# Side-chain changes in a minibinder against cytidine deaminase

The target is cytidine deaminase from Algoriphagus.

Target sequence: MAKKITISAELEELSWEELSISERELVVEAKKISQDAYAPYSNFQVGASILMKSGIVLKSSNQENVSFPVGVCAERLLLGFAGANHPNDPVLQMAIVAKKIGQEKWATVSPCGLCRQTISETEMRFGQAIELLILLPNGNVIKVPGIQALLPFKFEDLNG

Starting binder sequence: NRYYSLEEAREKIEESIEYLAENGVPEEEVEELTRDSREFFDRNEFSDSLSDEDRYELIKLLYRIHFFGGYPEEVYLHLFQ

Backbone model:
């Protein structure tokens, strides 16, 4: 009989009022920094913020480049800076938001493949899952308990 | 590695947009990408090369696909390398 491999994950959708004060503040910081994004090619301004174990909050936004491989997403830029400047301080939570230039409503957003891998590596480096807070267009927030919930299968899950 | 022709790049971009549609990207965004892609490739159908302006427009398509979770890197590497 063939061996079956099953992976499941749970995500919570919370209203703004259901978030803790700390979670709301993290989302607000991501919203603020998204306005500083340089996104002339996609027209989507992405903001990200992290809460570290020490209590430090850092934030960043996507910085696009006409040479596609040089561009960097908000999450990757943020985690790179955090790892370089706070190498012994684990990341506990990350908020992610996006808005299309010229729109009033927040856009649907999810970490791209490179950013998912960056988040996964950061989790491994510190032995600490990073809880994601992803802002939805309706104003609610999806709470993701760790990057595993967004990756159906990590490479290591298929090594048997 | 060989370079993509513009026809091959068109095929890859159209596949990417179809993938985005199937995976829950908002219909308005898919429609806009489809229209812009069609206009770009129709305008360049018989061209041997891209103008600087059209190269810029192609980069915009690639970044928009990337934002929605597509995989434009192969098109970039094989068309602009």
């Amino acid at each position: 009989m063939a061996k079956k491999i099953t992976i499941s994950a749970e995500l919570e959708e919370l209203s703004w009022e259901e978030l803790s004060i700390s979670e709301r503040e993290l989302v607000v910081e991501a919203k603020k920094i998204s306005q500083d994004a340089y996104a002339p090619y996609s027209n989507f301004q992405v903001g990200a913020s992290i809460l570290m174990k020490s209590g430090i909050v850092l934030k960043s936004s996507n910085q696009e480049n006409v040479s596609f491989p040089v561009g960097v997403c908000a999450e990757r830029l943020l985690l790179g800076f955090a790892g370089a400047n706070h190498p012994n301080d684990p990341v506990l939570q990350m908020a992610i938001v996006a808005k299309k230039i010229g729109q009033e409503k927040w856009a649907t957003v999810s970490p791209c493949g490179l950013c998912r891998q960056t988040i996964s590596e950061t989790e491994m480096r510190f032995g600490q899952a990073i809880e994601l807070l992803i802002l939805l267009p309706n104003g609610n927030v999806i709470k993701v308990p760790g990057i595993q919930a967004l990756l159906p299968f990590k490479f290591e899950d298929l090594n048997g | 590695n060989r370079y993509y022709s513009l026809e091959e790049a068109r095929e890859k971009i159209e596949e990417s947009i179809e993938y985005l549609a199937e995976n829950g990207v908002p219909e308005e965004e898919v429609e806009e990408l489809t229209r812009d892609s069609r206009e770009f490739f129709d305008r360049n159908e018989f061209s041997d090369s891209l103008s600087d302006e059209d190269r810029y427009e192609l980069i915009k398509l690639l970044y928009r696909i990337h934002f929605f979770g597509g995989y434009p890197e192969e098109v970039y590497l094989h068309l602009f390398q």

Nothing here is measured experimentally: structures and binding effects alike are computed predictions.

## P72L

Q: Does P72L help or harm the binder's predicted binding?

A: It harms it, so the starting design remains the baseline. In binder helix 4, P72 rests against target F68, while leucine finds no lasting partner. Binder L77 gains contact with target P69, but binder Y76 loses its hydrogen bond to target S67. The larger side chain may unsettle how this helix sits.

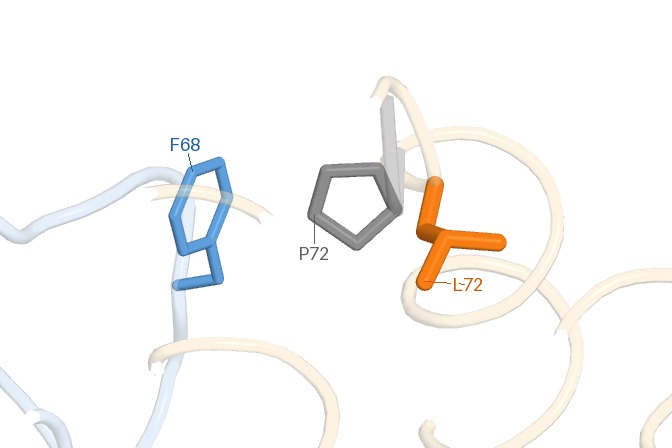
P72L beside target F68, with the old side chain gray, the new one orange and target residues blue. The close-ups each come from a single predicted structure, whose polar contacts are dashed; only those that persist from model to model count as bonds in the text.

## F67A

Q: Would the F67A variant be a stronger or a weaker candidate for binding?

A: Much weaker, the prediction suggests. In binder helix 3, F67 lies against a hydrophobic patch formed by target F44, V46 and A98. With alanine, the binder cannot be placed reliably on the target. A methyl group is probably too small to cover the patch.

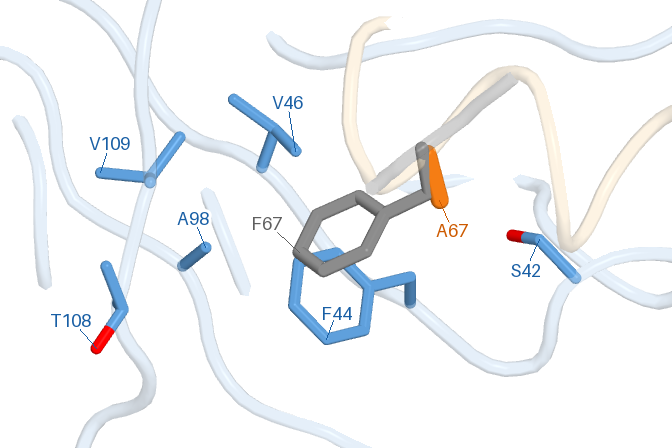
F67A with target F44, V46 and A98.

## H66M and F67I

Q: Good or bad for predicted binding: H66M together with F67I?

A: Bad. Methionine keeps the histidine's contacts with target F68 and C112, while isoleucine reaches target F44 and V46 but misses A98. Binder Y71 picks up target G113, yet helix 3 loses contacts with target V66 and S42 and a hydrogen bond to the target F68 backbone. Branched isoleucine may replace a flat ring poorly, though this variant cannot separate the two changes.

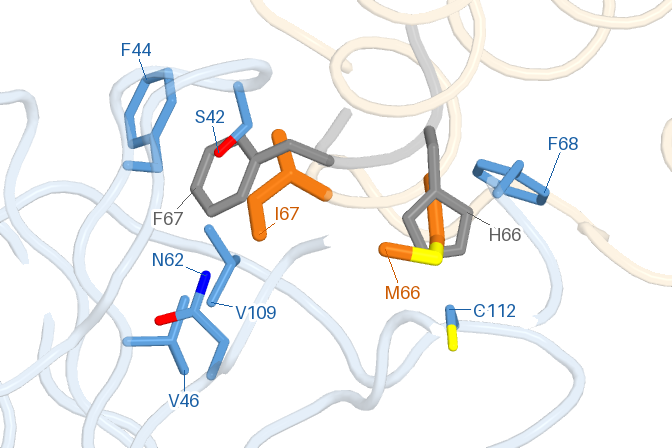
H66M and F67I with target F44, V46, F68 and C112.

## Y63Q

Q: Relative to the baseline, would Y63Q be expected to raise or lower binding?

A: Lower it, most likely. In binder helix 3, Y63 touches target Y41, S42, E64 and F68 and hydrogen bonds to the target backbone at N65 and F68. Glutamine still meets target Y41 and F68 and bonds to the backbone at N65 and V66, but gives up S42 and E64. Nearby, binder F67 trades target A98 for S42, and binder H66 and P72 lose target C112 and F68, respectively. The amide seems to supply hydrogen bonding without the ring's broad surface.

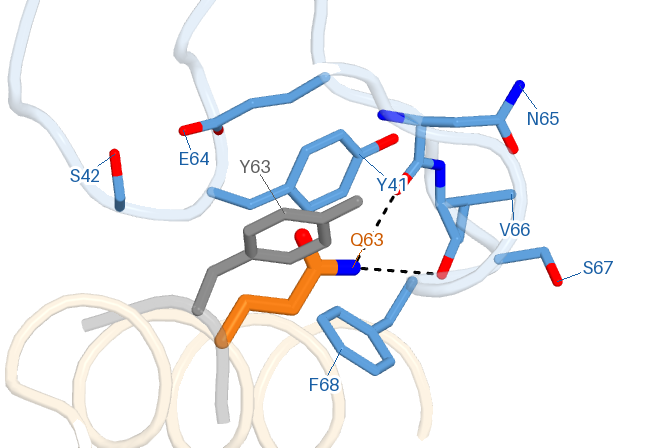
Y63Q among target Y41, S42, E64, N65, V66 and F68.

## F67W

Q: Which direction does predicted binding move with F67W?

A: Steeply downward. Where phenylalanine fits against target F44, V46 and A98, tryptophan leaves the complex with no dependable arrangement. Both are aromatic, so the size or shape of the double ring is the likely problem.

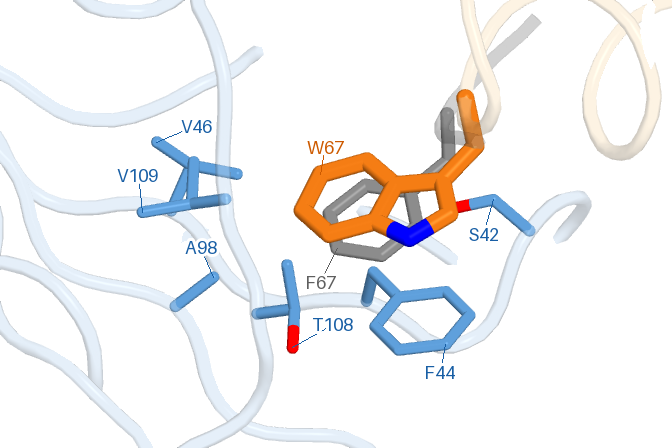
F67W with target F44, V46, A98 and V109.

## E29Q

Q: Is the E29Q variant predicted to bind more tightly or more loosely than the baseline?

A: More loosely. In binder helix 2, E29 forms a salt bridge with target K100, whereas glutamine makes no stable contact. The two side chains are nearly the same size, which points to the negative charge as the useful feature.

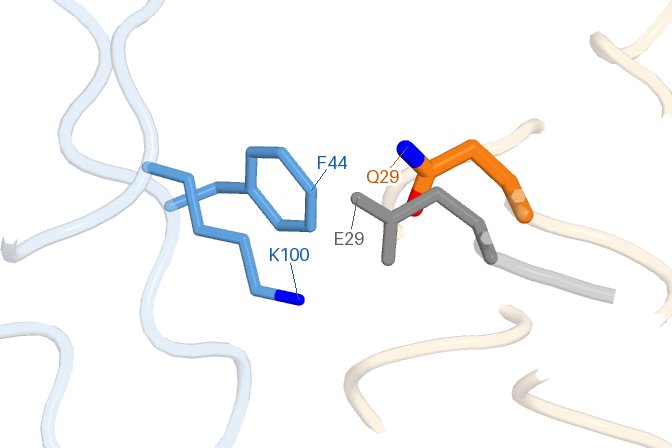
E29Q near target K100 and F44.

## N23D

Q: Put plainly, does N23D help or harm predicted binding?

A: It helps, and N23D joins the baseline. In binder helix 1, N23 has no consistent partner. Aspartate settles against target K154 and F155 and hydrogen bonds to the F155 backbone, while its own backbone bonds with those of target F155 and E156. Binder G24 also gains a backbone hydrogen bond to target N159. A carboxylate is a good acceptor for backbone amides, and the nearby lysine's positive charge may help draw this segment in.

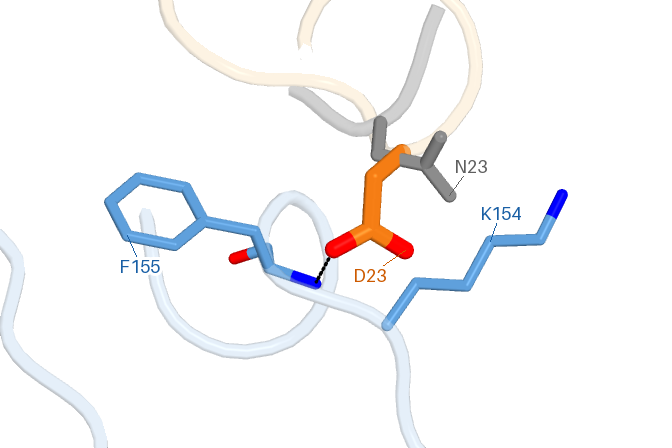
N23D beside target K154 and F155.

## Y63F

Q: Would Y63F make a stronger or a weaker candidate?

A: A far weaker one, by prediction. Tyrosine sits among target Y41, S42, E64 and F68 and bonds to the target backbone, but phenylalanine yields no trustworthy placement. Only the hydroxyl is removed, so its hydrogen bonding appears central. That would also explain why polar glutamine costs less here.

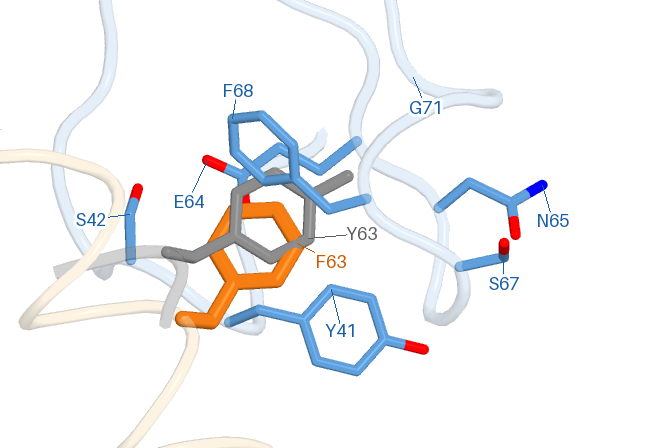
Y63F among target Y41, S42, E64, N65 and F68.

## H66A

Q: Good or bad for predicted binding: H66A?

A: Neither, and the baseline keeps histidine. In binder helix 3, H66 touches target F68 and C112, while alanine retains only F68. Binder Y56 also shifts from target Y41 to V66. The imidazole ring and its contact with the cysteine seem to add little.

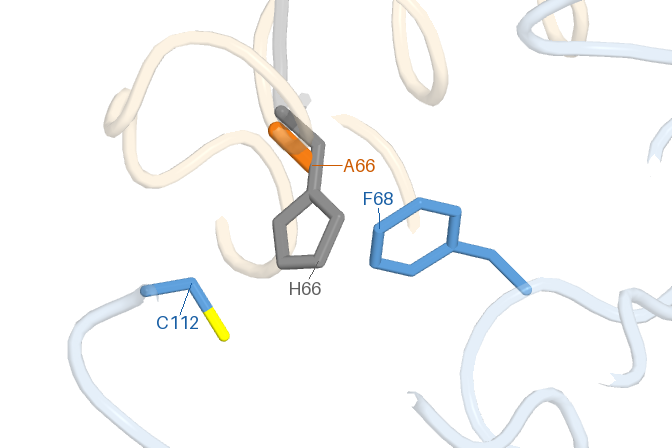
H66A with target F68 and C112.

## P72G

Q: Would P72G be expected to raise or lower binding relative to the baseline?

A: Raise it, most likely, so P72G is carried forward with N23D. Glycine only grazes target F68, against which proline rests. Binder P26 gains target N159, while binder L62 loses target F68 and binder Y76 loses its hydrogen bond to target S67. These contacts do not explain the gain. Given the leucine result, less bulk or a freer backbone may let helix 4 settle more comfortably.

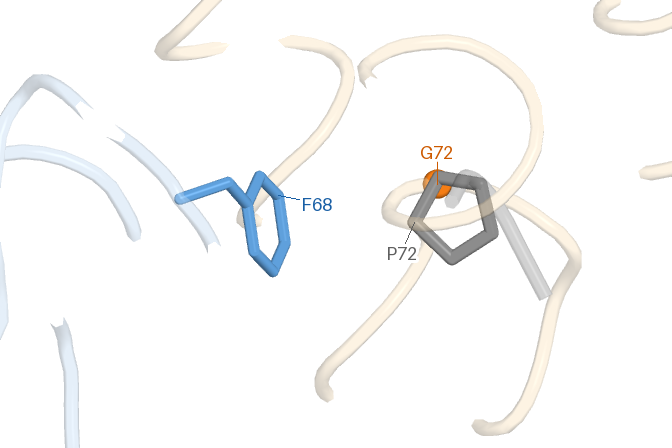
P72G beside target F68.

## V25L

Q: Which way does predicted binding move with V25L?

A: Sharply downward. Valine and leucine both contact target F155 from this binder loop position, but with leucine, binder F67 loses target A98 and V109. The longer side chain may act as a wedge, disturbing the fit elsewhere while keeping its own partner.

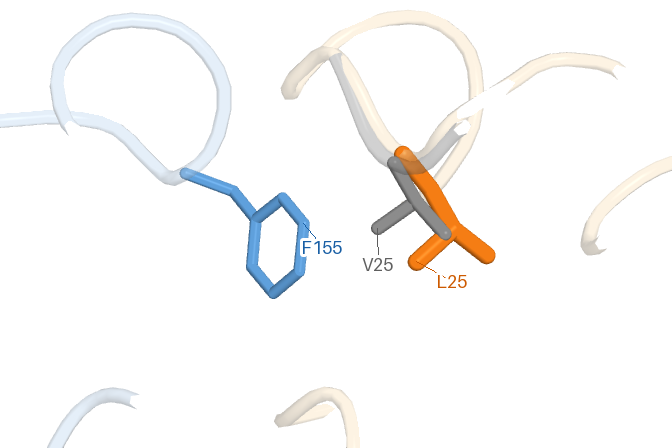
V25L beside target F155.

## R64W

Q: Could you tell me whether the R64W variant is expected to bind more tightly or more loosely than the baseline?

A: More loosely. In binder helix 3, R64 lies against target S42, whereas tryptophan merely brushes target S42, F44 and K100. A rigid ring seems less able than a flexible, polar side chain to fit beside the serine.

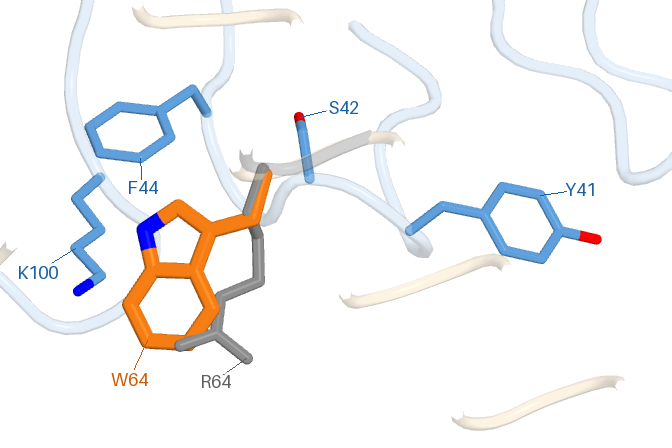
R64W with target Y41, S42, F44 and K100.

## Y76W

Q: Does Y76W help or harm binding in the prediction?

A: It harms it greatly. Either ring contacts target S67, F68 and P69 from binder helix 4. The losses appear elsewhere: binder D23 gives up target K154 and a hydrogen bond to the target F155 backbone, and binder P26 leaves target N159. Accommodating the larger ring may tilt the whole binder.

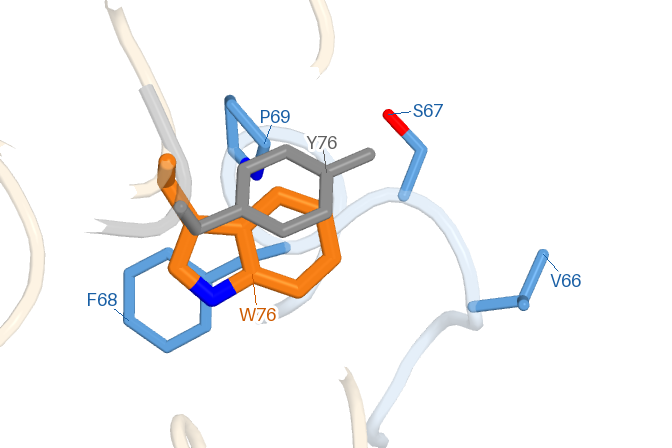
Y76W with target S67, F68 and P69.

## G24L

Q: Is the G24L variant a stronger or a weaker candidate for binding?

A: Far weaker, as modelled. In the binder loop, G24 makes a backbone hydrogen bond to target N159, while leucine only skims target T108. Neighboring binder D23 loses target K154 and its hydrogen bonds with target F155. Glycine allows backbone angles that are difficult for leucine, and this turn may depend on them.

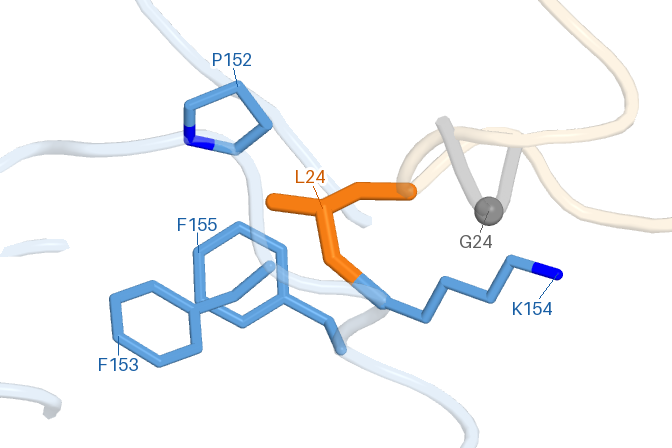
G24L near target P152, F153, K154 and F155, with the old binder laid onto the new pose.

## H66K

Q: Is H66K good or bad for predicted binding?

A: Neither good nor bad, so histidine stays. Lysine contacts target F68 as histidine does in this baseline, although binder P26 loses target N159. Together with the alanine result, this suggests that position 66 tolerates quite different sizes and charges.

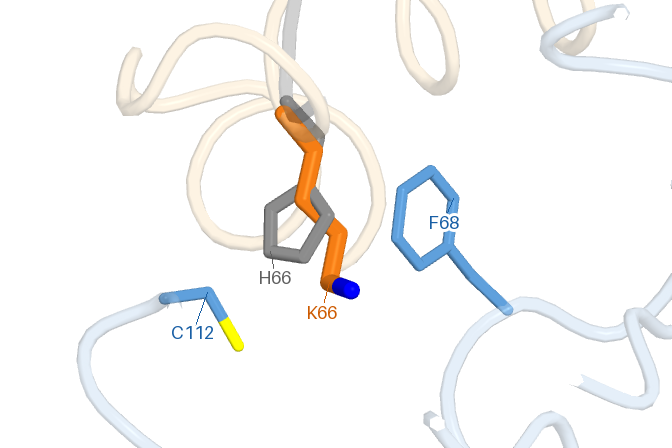
H66K with target F68 and C112.

## Y63P

Q: Compared with the baseline, should we expect Y63P to raise or lower binding?

A: Lower it, and by a wide margin. Tyrosine contacts target Y41, S42, E64 and F68 and bonds to the target N65 backbone, but with proline no convincing complex emerges. Proline offers neither an aromatic ring nor a hydroxyl, and it may also kink helix 3.

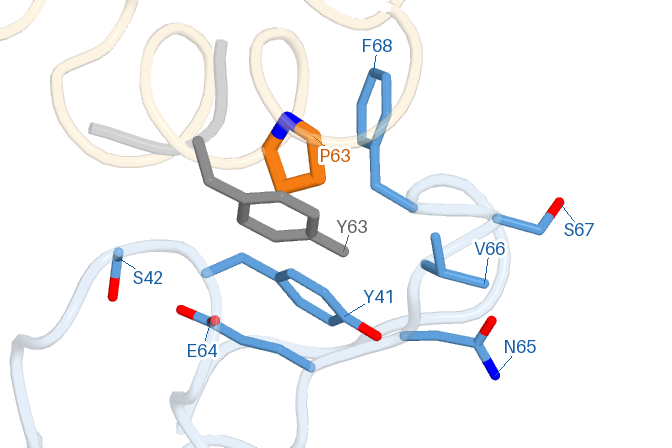
Y63P among target Y41, S42, E64, N65 and F68.

## F67Y and E73Y

Q: Which direction does predicted binding move with F67Y and E73Y together?

A: Upward, and both enter the baseline. Binder Y67 keeps target F44 and A98, gives up V109 and adds a hydrogen bond to the target T108 backbone. In binder helix 4, E73 touches only target F68, whereas Y73 also reaches P69 and L114. One change supplies a polar partner at the edge of a hydrophobic patch, and the other covers more nonpolar surface. Either or both could account for the gain.

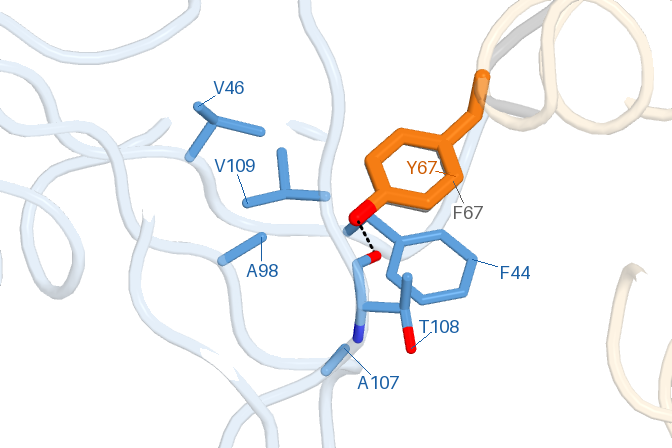
F67Y with target F44, A98, T108 and V109.

## Y67W

Q: Is the Y67W variant predicted to hold the target more tightly or more loosely than the baseline?

A: Much more loosely, so tyrosine stays. Tryptophan keeps target F44 and A98 and adds S42, V46, V109 and F155, but loses the hydrogen bond to the target T108 backbone. It also fares badly against phenylalanine, which lacks that bond, so crowding is the likelier shared cause. Touching more residues need not mean fitting better.

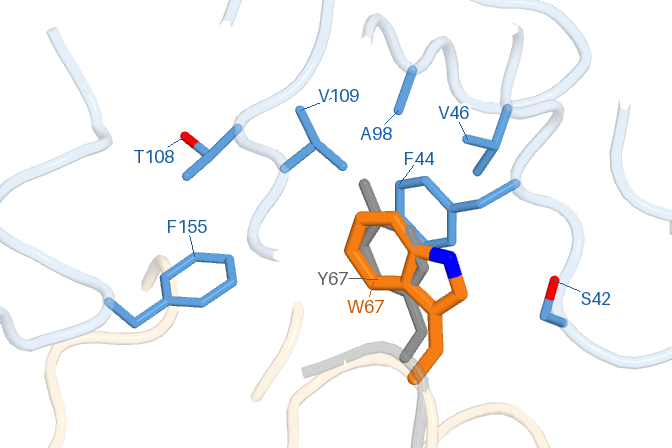
Y67W among target S42, F44, V46, A98, T108, V109 and F155.

## What this target wants from a binder

The best design carries N23D, F67Y, P72G and E73Y, and its predicted binding is far better than that of the starting design.

Final binder sequence: NRYYSLEEAREKIEESIEYLAEDGVPEEEVEELTRDSREFFDRNEFSDSLSDEDRYELIKLLYRIHYFGGYGYEVYLHLFQ

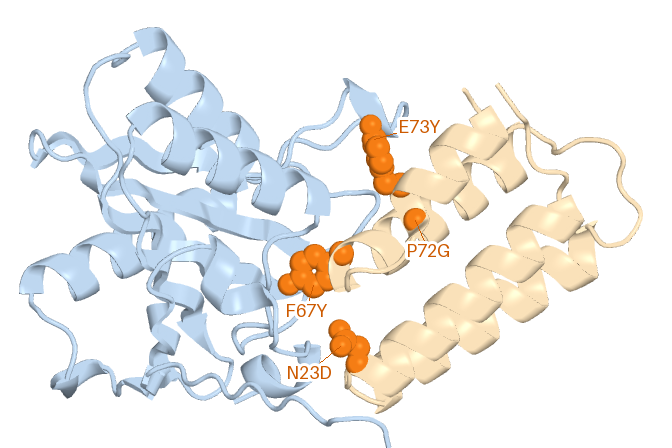
The final complex, with the target pale blue, the binder pale orange and side chains that differ from the start as orange spheres.

The predictions favor two aromatic anchors on binder helix 3. Position 63 wants tyrosine, with a ring for target Y41 and F68 and a hydroxyl for the target N65 backbone. Position 67 wants a single aromatic ring against target F44 and A98. On helix 4, the favored design sets Y73 and Y76 against target F68 and P69, with glycine at 72, although Y73 and Y67 are supported only as a pair.

Elsewhere, the predictions favor binder D23 for the target backbone around F155, followed by a compact G24 and V25, and a negative charge at binder position 29 facing target K100. Binder position 66 is permissive. They argue against removing the hydroxyl or ring at binder position 63, shrinking 67 to alanine, and adding bulk through leucine at 24, 25 or 72 or tryptophan at 64, 67 or 76.